Designing a minibinder against a cupin domain-containing protein from Bacillota

The target, a cupin domain-containing protein: MAKKYVLIEEPKPAPQDEMLKGILRRVAWLDDNVIKGAPYFDAAWIVKEIPKRPRINLHRHDFDEFLGFMGADPENHMDLGCEVEVQVDDDIMILRKTCLIFIPAGVKHGIGAVTNLTRPVLCYSGGPNAAYIAIKEENA

The starting binder, 67 residues long: SNEELIKLLNEFKKEFISYIFDLLYVAMSAYRKGKISYEEAKEISKILGEMMDMFDKYDKRLKKILE

Two binder helices meet the target. Both surround its Pro15 to Leu20 stretch, where binder Ile20, Phe21, Leu24, Leu48 and Met52 gather around target Met19. The first helix also lies along the target's Arg53 to Asn57 loop, with binder Asp22 forming a salt bridge to target Arg55.

All structures and binding outcomes here are computed predictions, not measurements. Each step applies its swaps to the parent, the best design so far.

With S18T/M52R, would the binder be expected to hold the target more firmly? Yes, more firmly, and this becomes the parent. On the first helix, Ser18 only grazes the target loop, whereas Thr18 rests against its Arg55 and makes a backbone hydrogen bond to its Asn57. On the second, Arg52 gives up most of the methionine's contact with target Met19. Better seating on the loop may explain the gain, though neither swap is tested alone.

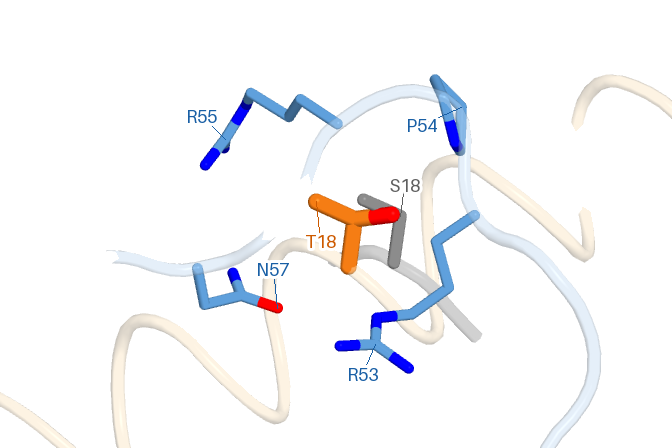
S18T, with the old side chain gray, the new one orange, and target Arg53, Pro54, Arg55 and Asn57 blue. Throughout, dashed lines are the polar contacts of just the one model drawn; the description keeps to bonds found in a majority of the models.

Is the T18D/L48F variant predicted to bind more tightly or more loosely than the parent? Far more loosely, so the parent stays. Binder Thr18 holds the target loop and Leu48 touches target Met19, but the variant cannot be placed reliably, leaving no new contacts to explain the loss.

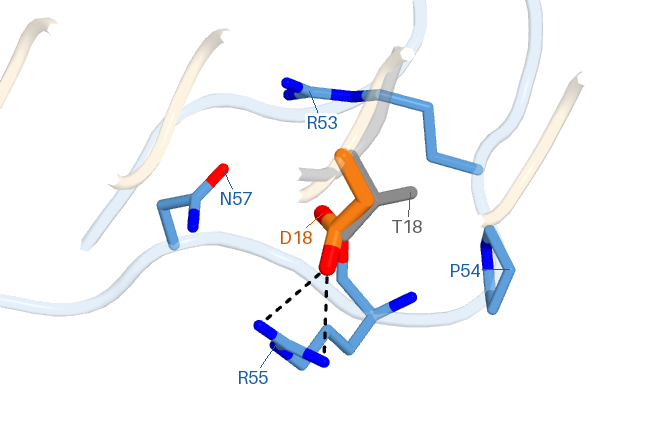
T18D beside target Arg53, Pro54, Arg55 and Asn57.

Does E15I/D22M help predicted binding, hurt it, or neither? It hurts. Binder position 15 leaves target Pro54, and Met22 cannot reproduce the aspartate's salt bridge to target Arg55 or hydrogen bond to Asn57. Binder Thr18 loses its loop contacts too, suggesting that this polar patch comes loose as a unit.

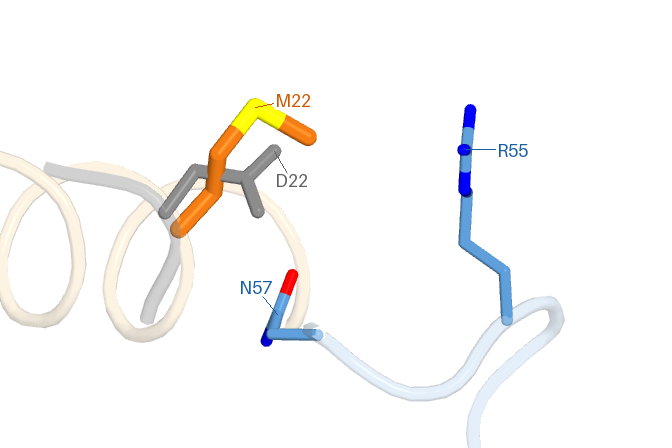
D22M beside target Arg55 and Asn57.

Would T18Y/Y31L tighten or loosen the modelled grip? Loosen it. Leu31, late in the binder's first helix, still meets target Pro15 but lacks the tyrosine's hydrogen bonds to target Asp31 and Asn33. Binder Tyr18 reaches target Arg53 and Asn139, while binder Asp22 loses its salt bridge and hydrogen bond. Either swap could be responsible.

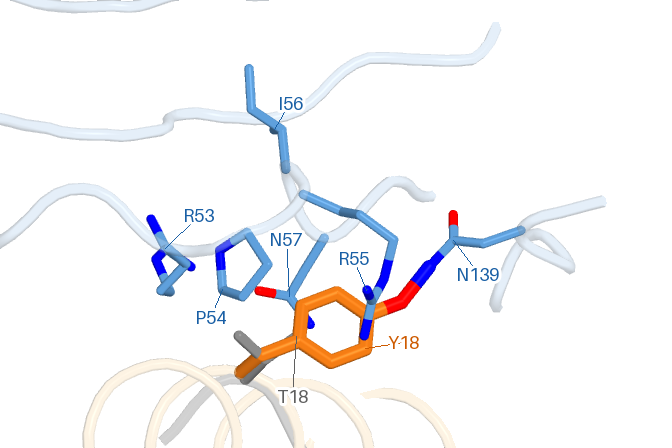
T18Y with target Arg53 through Asn57, and Asn139.

Given T18Y/S45L, would the predicted hold be firmer? No, about as firm as before, and the parent stays. Binder Tyr18 keeps the backbone bond to target Asn57. On the second helix, Leu45 trades the serine's hydrogen bonds to the target backbone for packing against target Pro15 and Gln16. Binder Glu15 takes over from Asp22 in pairing with target Arg55, so gains may offset losses.

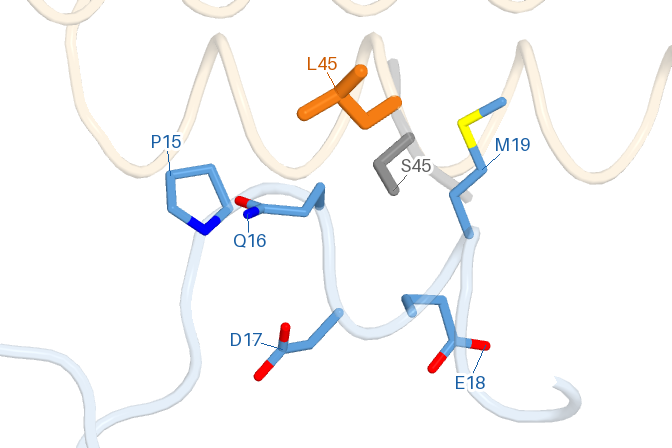
S45L beside target Pro15 through Met19.

Should we expect I17L/I20Y to bind more tightly or more loosely? More tightly, and both first-helix swaps carry forward. Where Ile17 only brushes target Arg53, Leu17 settles against it and Pro51. Binder Tyr20 keeps the packing on target Met19 and adds a hydrogen bond to its backbone, which an isoleucine side chain cannot make. These additions apparently outweigh binder Phe21 leaving target Met19 and Leu20.

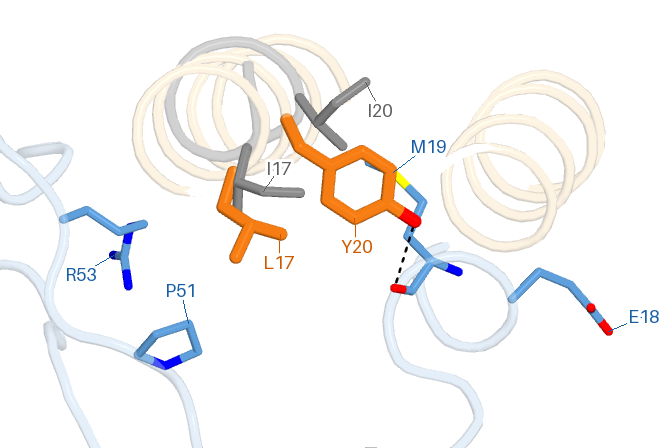
I20Y and I17L with target Glu18, Met19, Pro51 and Arg53.

How does L17A/Y31I rate in the prediction: helpful, harmful or neutral? Very harmful. The short Ala17 keeps target Arg53 but misses Pro51, and Ile31 has no hydroxyl to offer target Asp31. Binder Met28 also parts from target Pro15 and Trp29, so the first helix seems to weaken at two separate places.

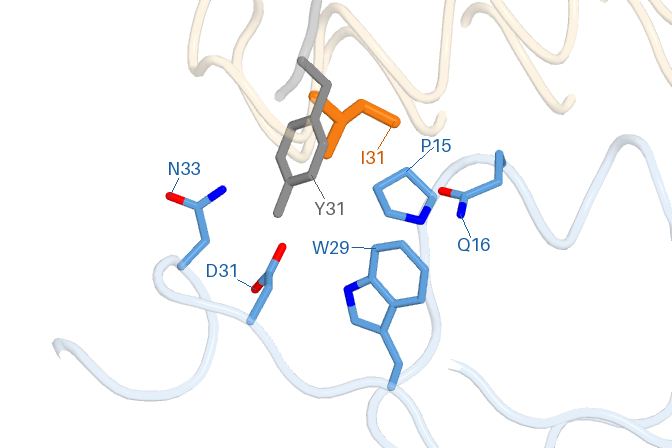
Y31I with target Pro15, Gln16, Trp29, Asp31 and Asn33.

Would V26D/R32N/D53E tighten or loosen the computed grip? Loosen it greatly. Binder Arg32 hydrogen-bonds to target Tyr40 and lies against it and His61, while the shorter Asn32 meets target Ile133 instead. Binder Asp26 gains a salt bridge to target Lys136, and Glu53 scarcely reaches target Lys21. Losing the arginine's reach is a plausible cause, though the swaps cannot be separated.

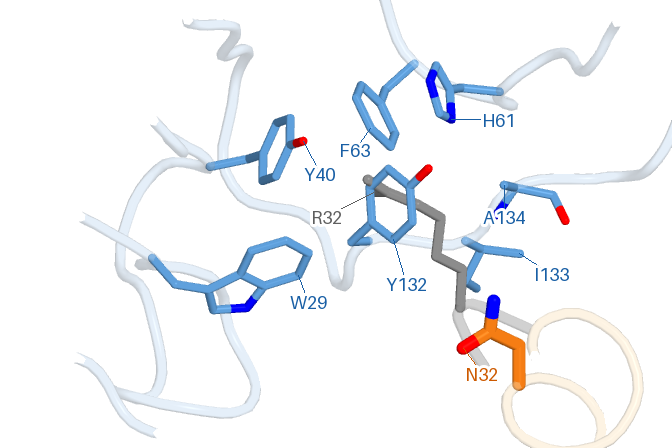
R32N with target Trp29, Tyr40, His61, Phe63 and Ile133.

If the binder carried Y25M/S29N, would its modelled hold be firmer? No, much the same, and neither swap is kept. Met25 preserves the tyrosine's contacts with target Asn57 and His59 and adds Lys136. Binder Asn29, at a previously idle position, bonds to the backbone of target Ala134. Lost hydrogen bonds from binder Tyr31 and Arg32 may cancel these gains.

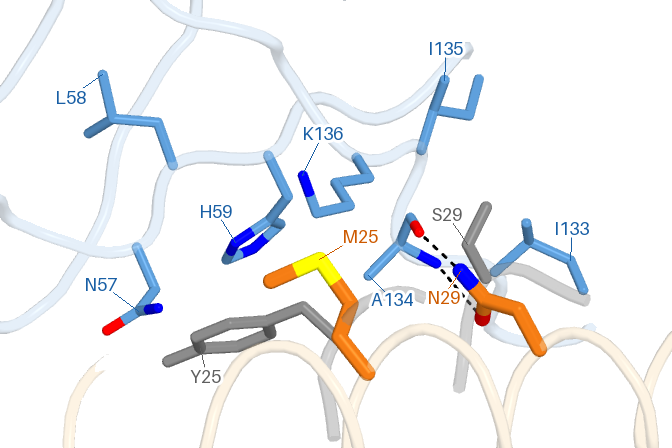
Y25M and S29N with target Asn57, His59, Ala134 and Lys136.

Is L17M/Y25K predicted to bind more tightly or more loosely than the parent? Neither; it binds about as well, and the parent stays. Met17 gives up the leucine's packing, retaining only a faint touch on target Arg53. Binder Lys25 still lies along target Asn57 and His59 and adds a hydrogen bond to the histidine, perhaps an even trade.

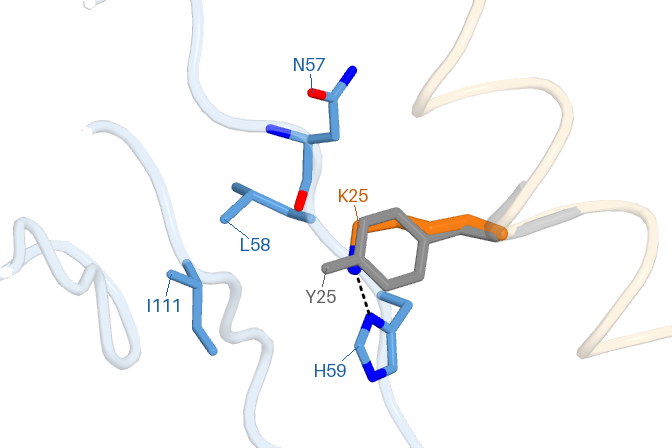
Y25K with target Asn57, Leu58, His59 and Ile111.

Does K14E/Y20W/A41S help, hurt or leave predicted binding alone? It hurts badly. Binder Trp20 still touches target Met19 but loses the tyrosine's bond to its backbone. Binder Glu14 packs more closely on target Arg53 and Pro54, as does Ser41 on target Pro15, yet binder Leu24, Tyr25 and Met28 all shed contacts. The larger ring may be shifting the first helix.

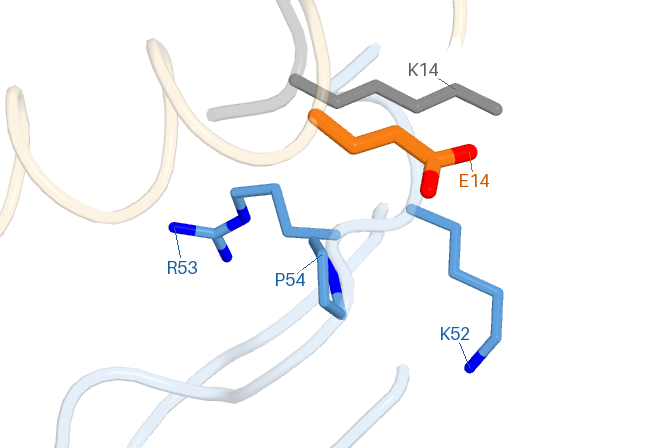
K14E beside target Lys52, Arg53 and Pro54.

Would M28A/R52A tighten or loosen the expected grip? Loosen it. In this parent, Met28 spans target Pro15, Gln16 and Trp29, while binder Arg52 bonds to the backbone of target Met19 and Lys21 and rests on Ile23. Alanine appears too short for either job, and binder Tyr31 and Arg32 also lose their hydrogen bonds.

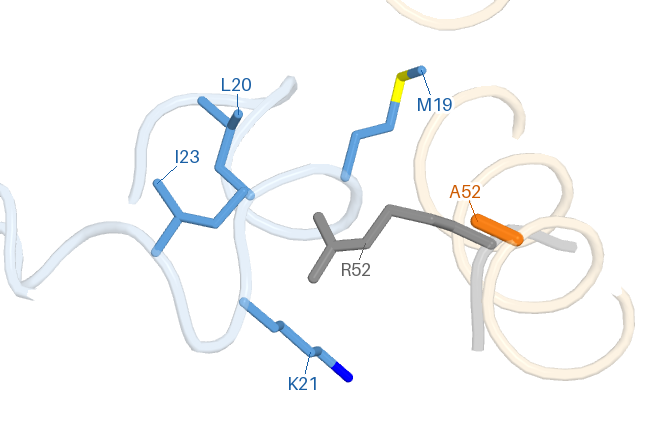
R52A with target Met19, Leu20, Lys21 and Ile23.

With F21I/A27L/K42R, is the binder predicted to hold on more firmly? Yes, more firmly, making this the parent. On the second helix, Arg42 keeps the lysine's contact with target Pro15, adds Pro13 and forms a salt bridge with Glu18. Binder position 21 moves from target Ile50 and Arg53 to Asn57, and binder Leu27 just reaches target Met19. Binder Ser45 gains hydrogen bonds to the target backbone, suggesting a closer fit, though no single swap can be credited.

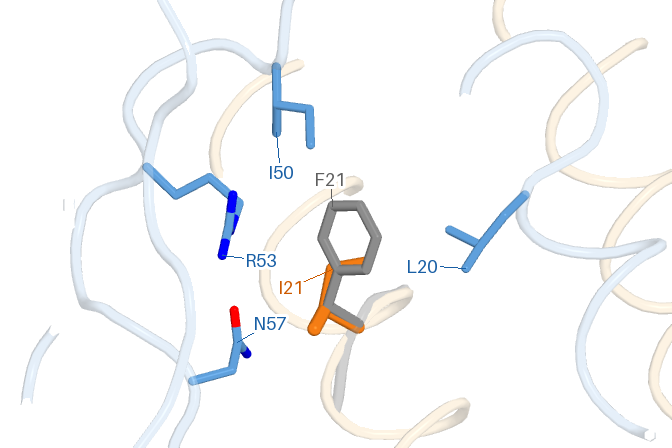
F21I with target Leu20, Ile50, Arg53 and Asn57.

Does Y31E/L48Q/R52G bind more tightly or more loosely in the prediction? Far more loosely. Binder Glu31 loses the hydrogen bond to target Asp31 and may repel that acid. Binder Gln48 puts a polar group against the hydrophobic target Met19, and Gly52 forfeits all the arginine's contacts. Each could contribute.

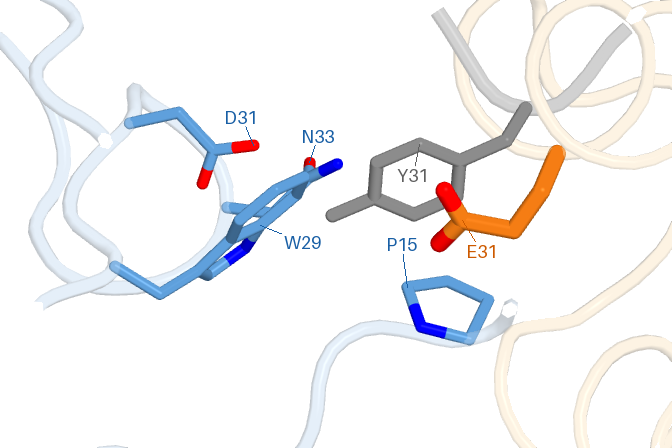
Y31E with target Pro15, Trp29, Asp31 and Asn33.

Is Y38N/R42Q/S45R helpful, harmful or neutral for computed binding? Very harmful. In the parent, these second-helix residues line the target from Lys12 to Met19, supplying packing, hydrogen bonds and the salt bridge to its Glu18. The variant yields no trustworthy arrangement, so what the new side chains do is unknown.

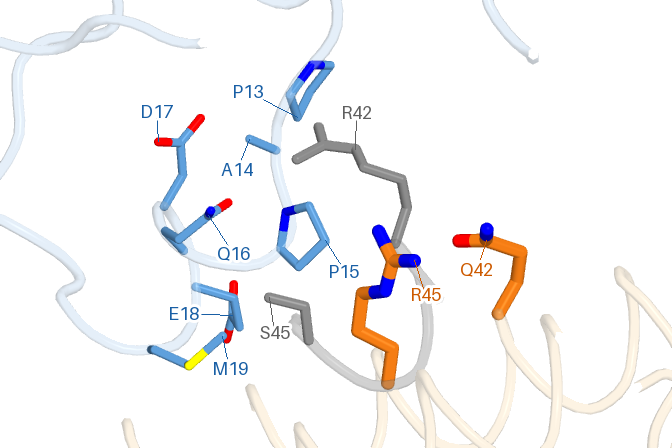
S45R and R42Q along target Pro13 through Met19.

Would L24E/S45Y tighten or loosen the predicted grip? Loosen it sharply. Binder Leu24 nestles among target Gln16, Met19 and Leu20, whereas Glu24 keeps only Met19. Binder Tyr45 packs on the target without the serine's hydrogen bonds, and binder Arg42 loses its salt bridge. A charge in a greasy spot and a bulky ring in close quarters are both plausible causes.

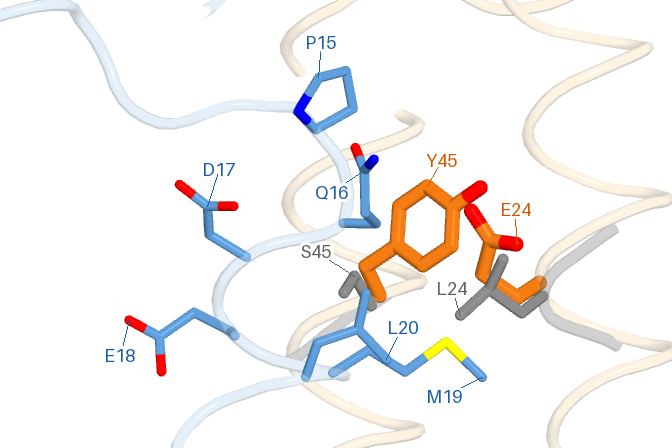
S45Y and L24E along target Pro15 through Leu20.

The best design overall carries I17L/S18T/I20Y/F21I/A27L/K42R/M52R. It has a confidently modelled interface and is predicted to bind far better than the start.

Its sequence: SNEELIKLLNEFKKEFLTYYIDLLYVLMSAYRKGKISYEEAREISKILGEMRDMFDKYDKRLKKILE

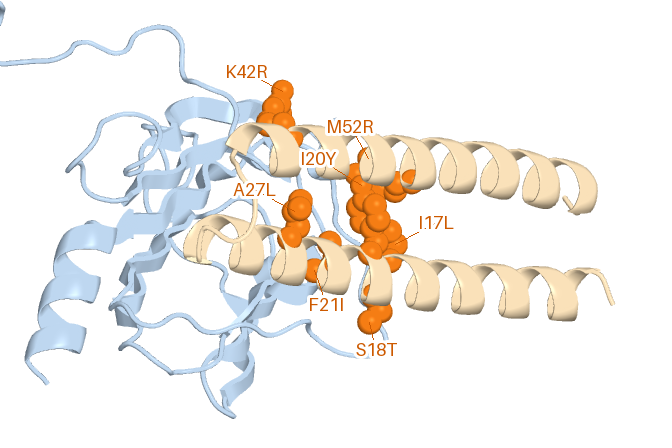
The final complex, with the target pale blue, the binder pale orange and side chains that differ from the start as orange spheres.

What does this target want from a binder? Since the swaps come in groups, the answer is an inference. Around target Met19, the predictions favor hydrophobic packing from binder Leu24 and Leu48, bordered by side chains that hydrogen-bond to the target backbone: Tyr20, Ser45 and Arg52. Around target Pro15, they favor the binder's large Met28, Tyr31 and Tyr38, with Tyr31 bonding to target Asp31, Arg42 pairing with target Glu18, and Arg32 reaching target Tyr40. Along the target's Pro51 to His59 loop, they favor aliphatic binder residues at 17 and 21, threonine at 18 and an acid at 22.

Binder position 25 appears tolerant of methionine or lysine, and position 45 of leucine. The predictions disfavor designs that replace binder Tyr31, shorten Met28, Arg32 or Arg52, put charged or polar groups at 24 or 48, or place arginine or tyrosine at 45.